Substitutions in an antibody Fv against an ArsR family regulator

Our target was a DNA-binding transcriptional regulator of the ArsR family, from Oceanotoga teriensis.

Target sequence: MLIINKNILKKLKAISHEERLNILKTLIKEPTCVCELNKNSNYSQPNLSKHLKILKDADIIDYKKEGNKVIYFIIDKKIIEVLKILSI

Starting Fv, numbered sequentially along each chain: VH: QVQLVQSGGGVVQPRRSLRLSCAASGFDLEYEGMHWVRQAPGKGLEWVAVILGGLGDKYYADSVKGRFTVSRDNSKNTLYLQMNSLRAEDTSVYYCARLGYDDRGRPLSYGALGTWGQGTLVTVSS VL: QPVLTQPPSASGSPGQRVTISCSGSSSNIGSRDVNWYQQLPGTAPKLLIYSDNKRPSGVPDRFSGSKSGTSASLAISGLQSEDEAVYYCAARDRSLGPAWVFGGGTKLTVL

Every structure and binding outcome here was predicted by computation, and none came from an assay.

1. We begin with heavy L55V plus light D33N/S51P/R92F, which scored far below the starting design, our first reference. Heavy Leu55 had rested against target Lys84, while light Asp33 and Arg92 had formed salt bridges with target Lys69 and Glu30, respectively. Removing those charges was a plausible cause, but the mutant could not be placed reliably on the target.

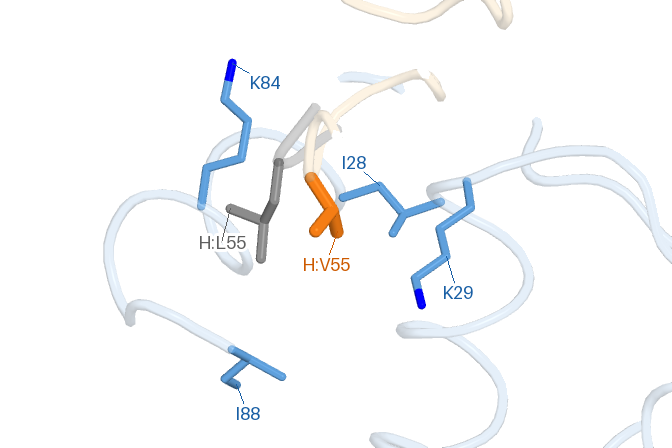
Heavy L55V overlaid on the reference pose, with the old side chain gray, the new one orange, and target Ile28, Lys29, Lys84 and Ile88 blue. Dashes in these pictures mark polar contacts in a single prediction; only those that persist from model to model count as bonds in the text.

2. Heavy G53A with light Y50V left predicted affinity about the same, so the reference stayed. In CDR-H2, Gly53 had made a backbone-to-backbone hydrogen bond with target Lys29, whereas alanine packed against that lysine. Light Val50 lost the tyrosine's faint contact with target Lys64 and Glu66, and light Ser51 gained a hydrogen bond to that glutamate. These exchanges may have balanced out.

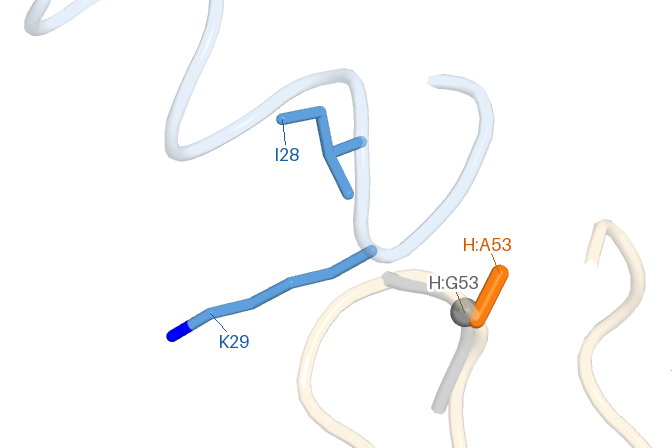
Heavy G53A beside target Ile28 and Lys29.

3. With heavy G54A alone, predicted affinity increased, and this mutant became the reference. The CDR-H2 glycine had only grazed target Ile28 and Lys84, both in helices. Alanine packed against them, and neighboring heavy Leu55 now reached target Ile28 too. The added methyl group probably filled a small space between the isoleucine and the lysine's hydrocarbon stem.

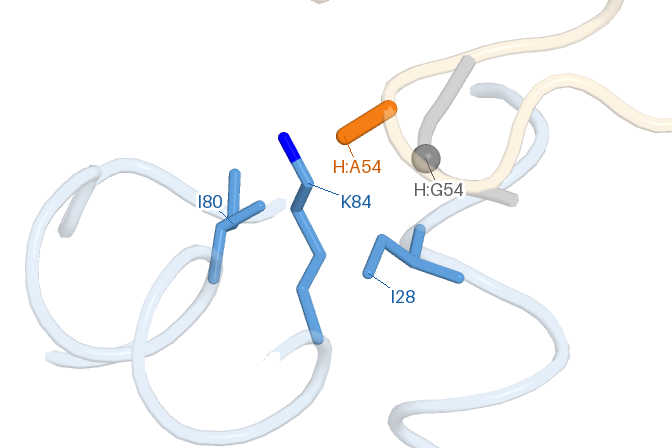
Heavy G54A with target Ile28, Ile80 and Lys84.

4. Next came heavy Y31K with light S51T, which scored far below the reference. Tyr31, in CDR-H1, had lain against target Lys77 and Ile80 and hydrogen-bonded to target Glu81. Lysine kept only the Lys77 contact, putting positive charge beside positive charge. That seemed the likelier problem, since light residue 51 skimmed target Glu66 both before and after.

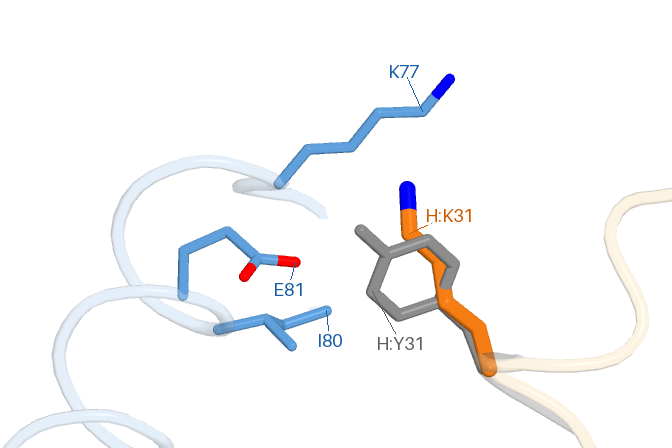
Heavy Y31K facing target Lys77, Ile80 and Glu81.

5. Heavy Y31F/L108P decreased predicted affinity sharply. Phenylalanine lacked the hydroxyl that heavy Tyr31 had offered target Glu81. Proline may have distorted CDR-H3, where Leu108 had only brushed target Lys64 and Glu66. With no dependable model of the complex, both explanations remained guesses.

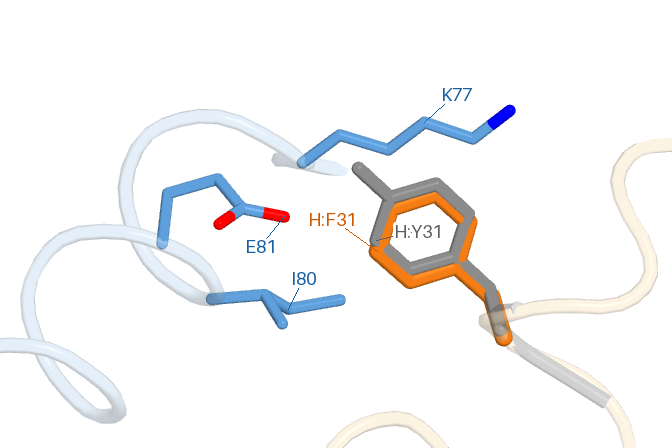
Heavy Y31F superimposed on the reference pose near target Lys77, Ile80 and Glu81.

6. Heavy G33A/G111N with light R32Y/D52N scored above the reference, and all four substitutions were carried forward. In CDR-L1, Tyr32 replaced the arginine's salt bridge to target Glu36 with a hydrogen bond. Heavy Ala33 came just within reach of target Lys29 and Glu30, while neither new asparagine made a lasting contact. Elsewhere, heavy Tyr110 gained packing against target Ile71, as did light Asp33 against target Lys69, and light Tyr50 lost a hydrogen bond to target Glu66. The loops may have settled more snugly, but no single substitution could take the credit.

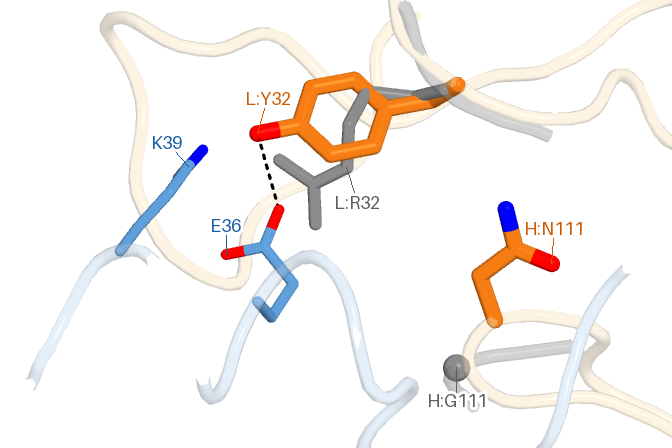
Light R32Y and heavy G111N, shown with target Glu36 and Lys39.

7. For heavy L55I, predicted affinity decreased. Leucine had packed against target Ile28 and Lys84, but isoleucine met target Lys29 instead. Heavy Ala54 also lost its packing with target Lys84, and heavy Arg106 with target Lys64, although heavy Tyr31 gained some with target Glu81. Because the two isomers are equally large, branching closer to the backbone probably spoiled the fit.

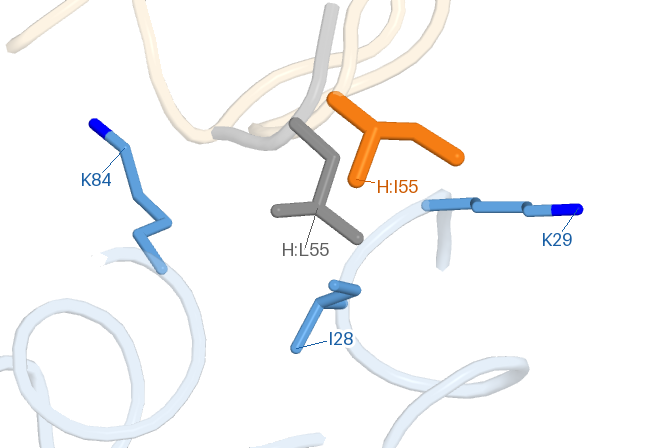
Heavy L55I among target Ile28, Lys29 and Lys84.

8. Light R92F, on its own, scored far below the reference. The CDR-L3 arginine had formed a salt bridge with Glu30 in a target loop, and phenylalanine found no stable partner there. Heavy Ala54 also slipped off target Lys84. Here we had one substitution in isolation, and it suggested that this acidic spot needed a long, positively charged side chain.

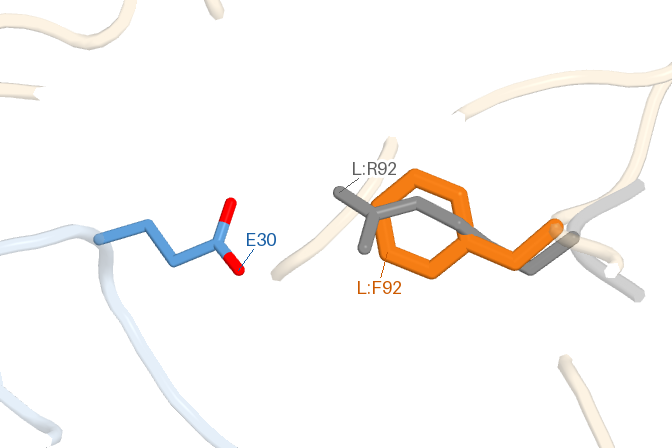
Light R92F opposite target Glu30.

9. Heavy Y31T together with light S51G/R92Y/P98A brought a large decrease in predicted affinity. No trustworthy arrangement of the complex emerged. Threonine was probably too short to replace heavy Tyr31 along target Lys77, Ile80 and Glu81, and light Tyr92 offered target Glu30 no positive charge. Light Ser51 and Pro98 had made only marginal contacts.

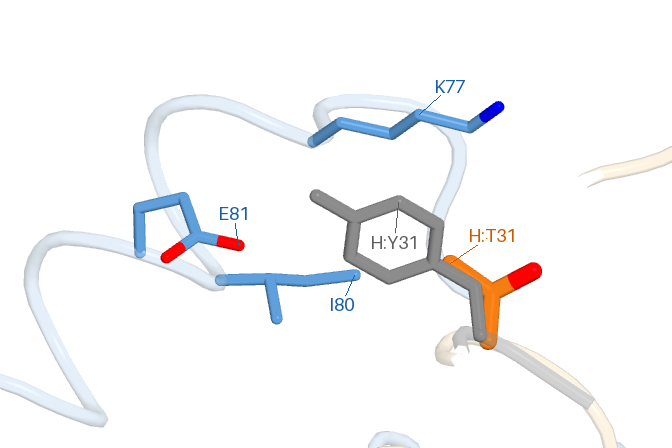
Heavy Y31T placed on the reference pose, with target Lys77, Ile80 and Glu81.

10. The framework mutant light Y50W scored far below the reference. Tyrosine had sat at the fringe of target Lys64 and Glu66. Tryptophan packed against that glutamate, but heavy Tyr110 lost its packing with target Ile71. The larger ring may have displaced CDR-H3, though the contacts hardly explained so large a drop.

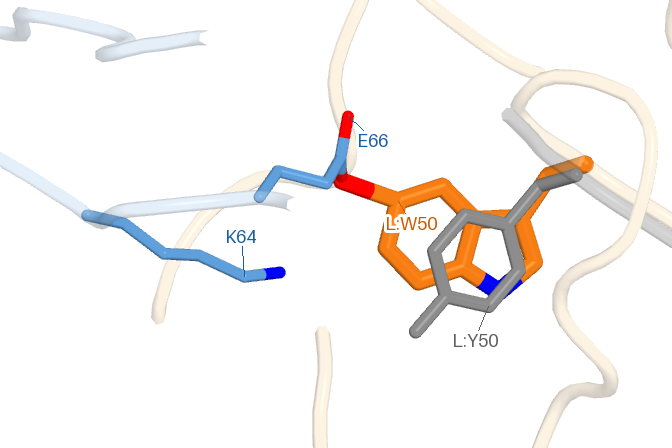
Light Y50W next to target Lys64 and Glu66.

11. When heavy E30R was paired with light S51V, predicted affinity decreased. Heavy Glu30 had formed a salt bridge with target Lys84 while lying near the like charge of target Glu81. Arginine gave up the bridge and scarcely reached the glutamate. Heavy Asp28 also lost a salt bridge to target Lys77, and heavy Ala54 its packing with target Ile28. Light residue 51 still only grazed target Glu66, making the charge reversal the likelier cause.

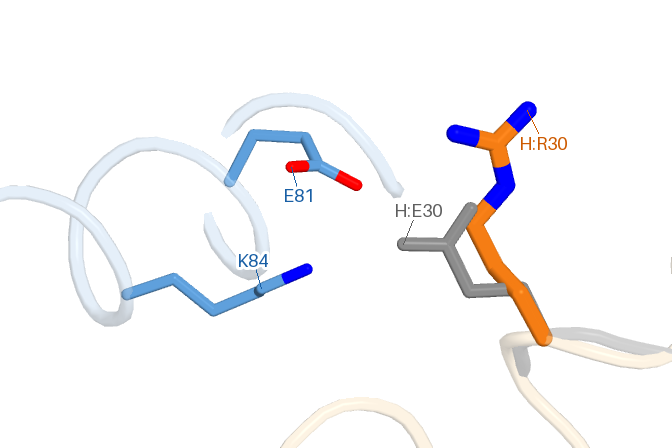
Heavy E30R with target Glu81 and Lys84.

12. Heavy L55K/R106L plus light Y32H/R92H scored far below the reference. The mutant's position on the target was uncertain, leaving only the old contacts to reason from. Heavy Leu55 had covered target Ile28 and Lys84, and heavy Arg106 had lain along target Lys64 and Phe73. Light Tyr32 and Arg92 had engaged target Glu36 and Glu30, and histidine, shorter and mostly neutral, may have replaced them poorly.

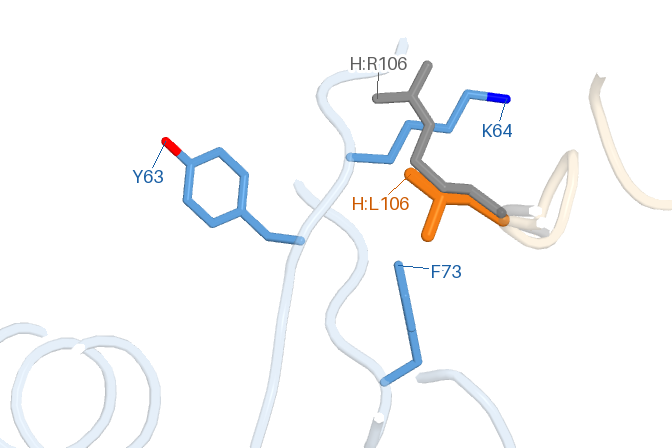
Heavy R106L overlaid on the reference pose beside target Tyr63, Lys64 and Phe73.

13. With heavy Y31L/D57E/D102G/L108P, predicted affinity decreased steeply. Leucine could not reproduce the tyrosine's hydrogen bond to target Glu81, and glycine removed the CDR-H3 carboxylate that had paired with target Lys64. Heavy Glu57 kept the charge that had bridged to target Lys29, but on a longer arm. The modelled complex was too uncertain to say which change mattered.

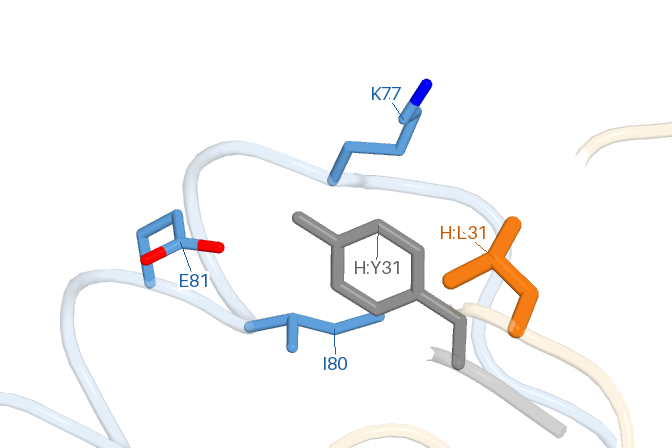
Heavy Y31L near target Lys77, Ile80 and Glu81.

14. Then came heavy Y31F/L108E, scoring far below the reference. Phenylalanine preserved the packing against target Lys77 and Ile80 but lost the hydrogen bond to target Glu81. Heavy Glu108 remained peripheral, near target Lys64 and Glu66. Light Asp33 lost its packing with target Lys69, while heavy Tyr110 gained packing with target Pro31 and light Ser51 a hydrogen bond to target Glu66. The result hinted that the tyrosine hydroxyl mattered, although Y31F was never tested without a substitution at heavy 108.

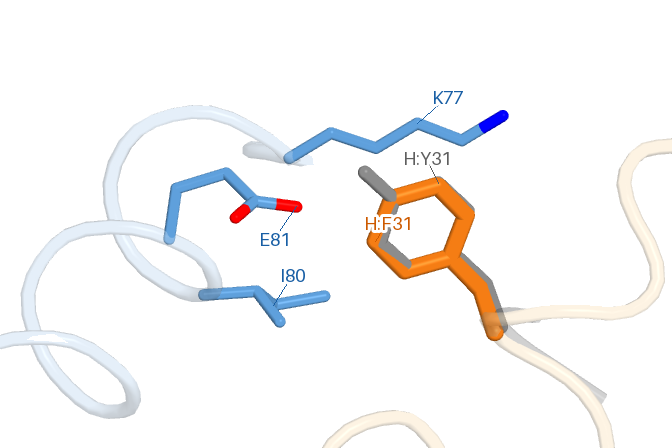
Heavy Y31F alongside target Lys77, Ile80 and Glu81.

15. Heavy Y31E/A54D/D57W/D102W greatly decreased predicted affinity. Bulky tryptophans replaced the aspartates that had paired with target Lys29 and Lys64. In the reference pose, heavy Glu31 would have approached target Glu81, and heavy Asp54 the nonpolar target Ile28. Any of these could have hurt, but no reliable structure was available to check.

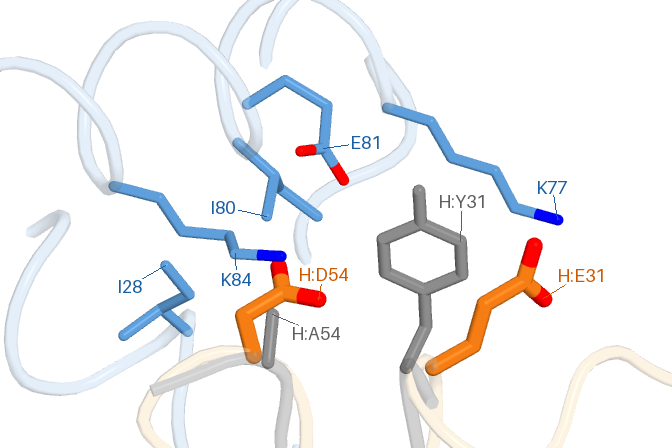
Heavy A54D and Y31E set on the reference pose, with target Ile28, Lys77, Ile80, Glu81 and Lys84.

16. Heavy G53D/P107F with light Y50S/R92H scored far below the reference. Again the binding geometry was unresolved. Heavy Gly53 and Pro107 had hydrogen-bonded through their backbones to target Lys29 and Lys64, and the proline had nestled against target Pro31 and Phe73. Larger side chains may have disrupted those close approaches, while light His92 probably weakened the pairing with target Glu30.

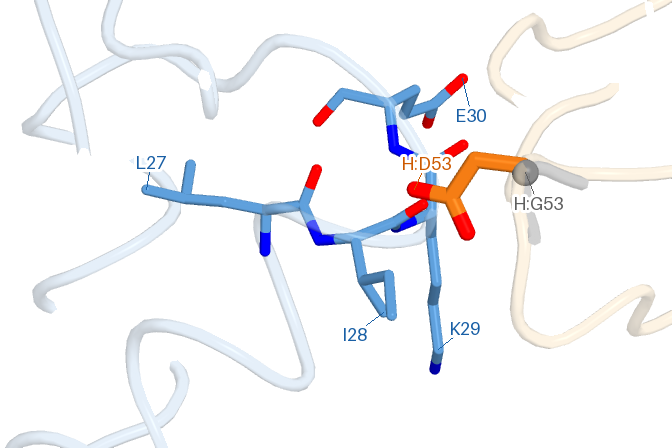
Heavy G53D superimposed on the reference pose near target Leu27, Ile28, Lys29 and Glu30.

17. Light Y32R/W100Y increased predicted affinity and became the reference. Restoring light Arg32 turned the hydrogen bond to target Glu36 back into a salt bridge, despite the nearby positive charge of target Lys39. At position 100 in CDR-L3, neither ring touched the target consistently. The gain could have come from the bridge, from an indirect effect of the smaller ring, or from both.

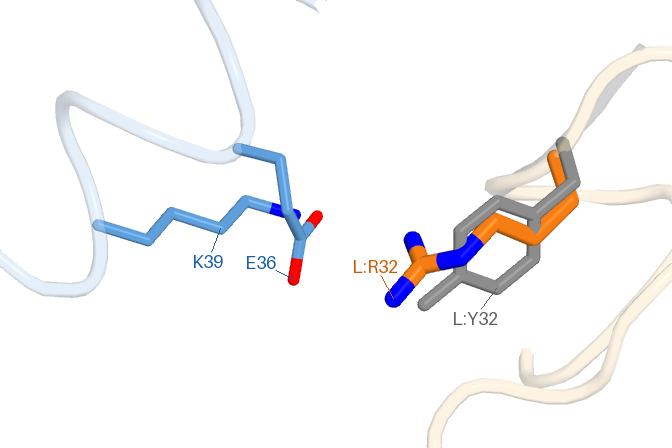
Light Y32R with target Glu36 and Lys39.

That last mutant was the best overall and scored far above the starting design. It carried heavy G33A/G54A/G111N and light D52N/W100Y, with light position 32 back at its original arginine.

Final sequence: VH: QVQLVQSGGGVVQPRRSLRLSCAASGFDLEYEAMHWVRQAPGKGLEWVAVILGALGDKYYADSVKGRFTVSRDNSKNTLYLQMNSLRAEDTSVYYCARLGYDDRGRPLSYNALGTWGQGTLVTVSS VL: QPVLTQPPSASGSPGQRVTISCSGSSSNIGSRDVNWYQQLPGTAPKLLIYSNNKRPSGVPDRFSGSKSGTSASLAISGLQSEDEAVYYCAARDRSLGPAYVFGGGTKLTVL

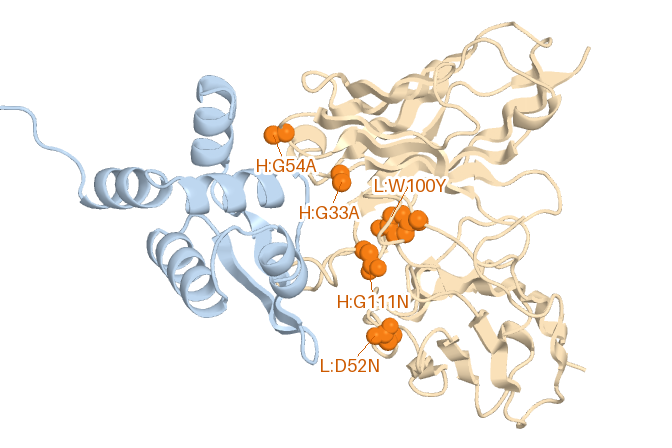
The whole final complex, with the target pale blue, the binder pale orange, and side chains that differ from the start as orange spheres.

So what did this target want? Against its helices, the predictions favored closely fitted heavy-chain residues: Tyr31, with a ring for target Lys77 and Ile80 and a hydroxyl for target Glu81, and a small Ala54 beside Leu55 for target Ile28 and Lys84. Heavy G54A was the only gain traced to a single substitution. Heavy Leu52 and the Gly53 backbone held target Lys29, while heavy Leu99, Arg106, Pro107 and Tyr110 supplied packing across target Pro31, Lys64, Ile71 and Phe73.

Around that packing, the predictions favored complementary charge. Heavy Asp28, Glu30, Asp57 and Asp102 paired with target Lys77, Lys84, Lys29 and Lys64, respectively, and light Asp33 with target Lys69, though none was tested alone. Light Arg92, opposite target Glu30, had the clearest support. For target Glu36, both arginine and tyrosine at light 32 appeared in improved mutants.

The predictions disfavored losing the charge at light 92, branching near the backbone at heavy 55, and enlarging light 50 to tryptophan. Every mutant that replaced heavy Tyr31 also scored far below its reference, and the one reversing the charge of heavy Glu30 scored below it, although all of these carried other substitutions too.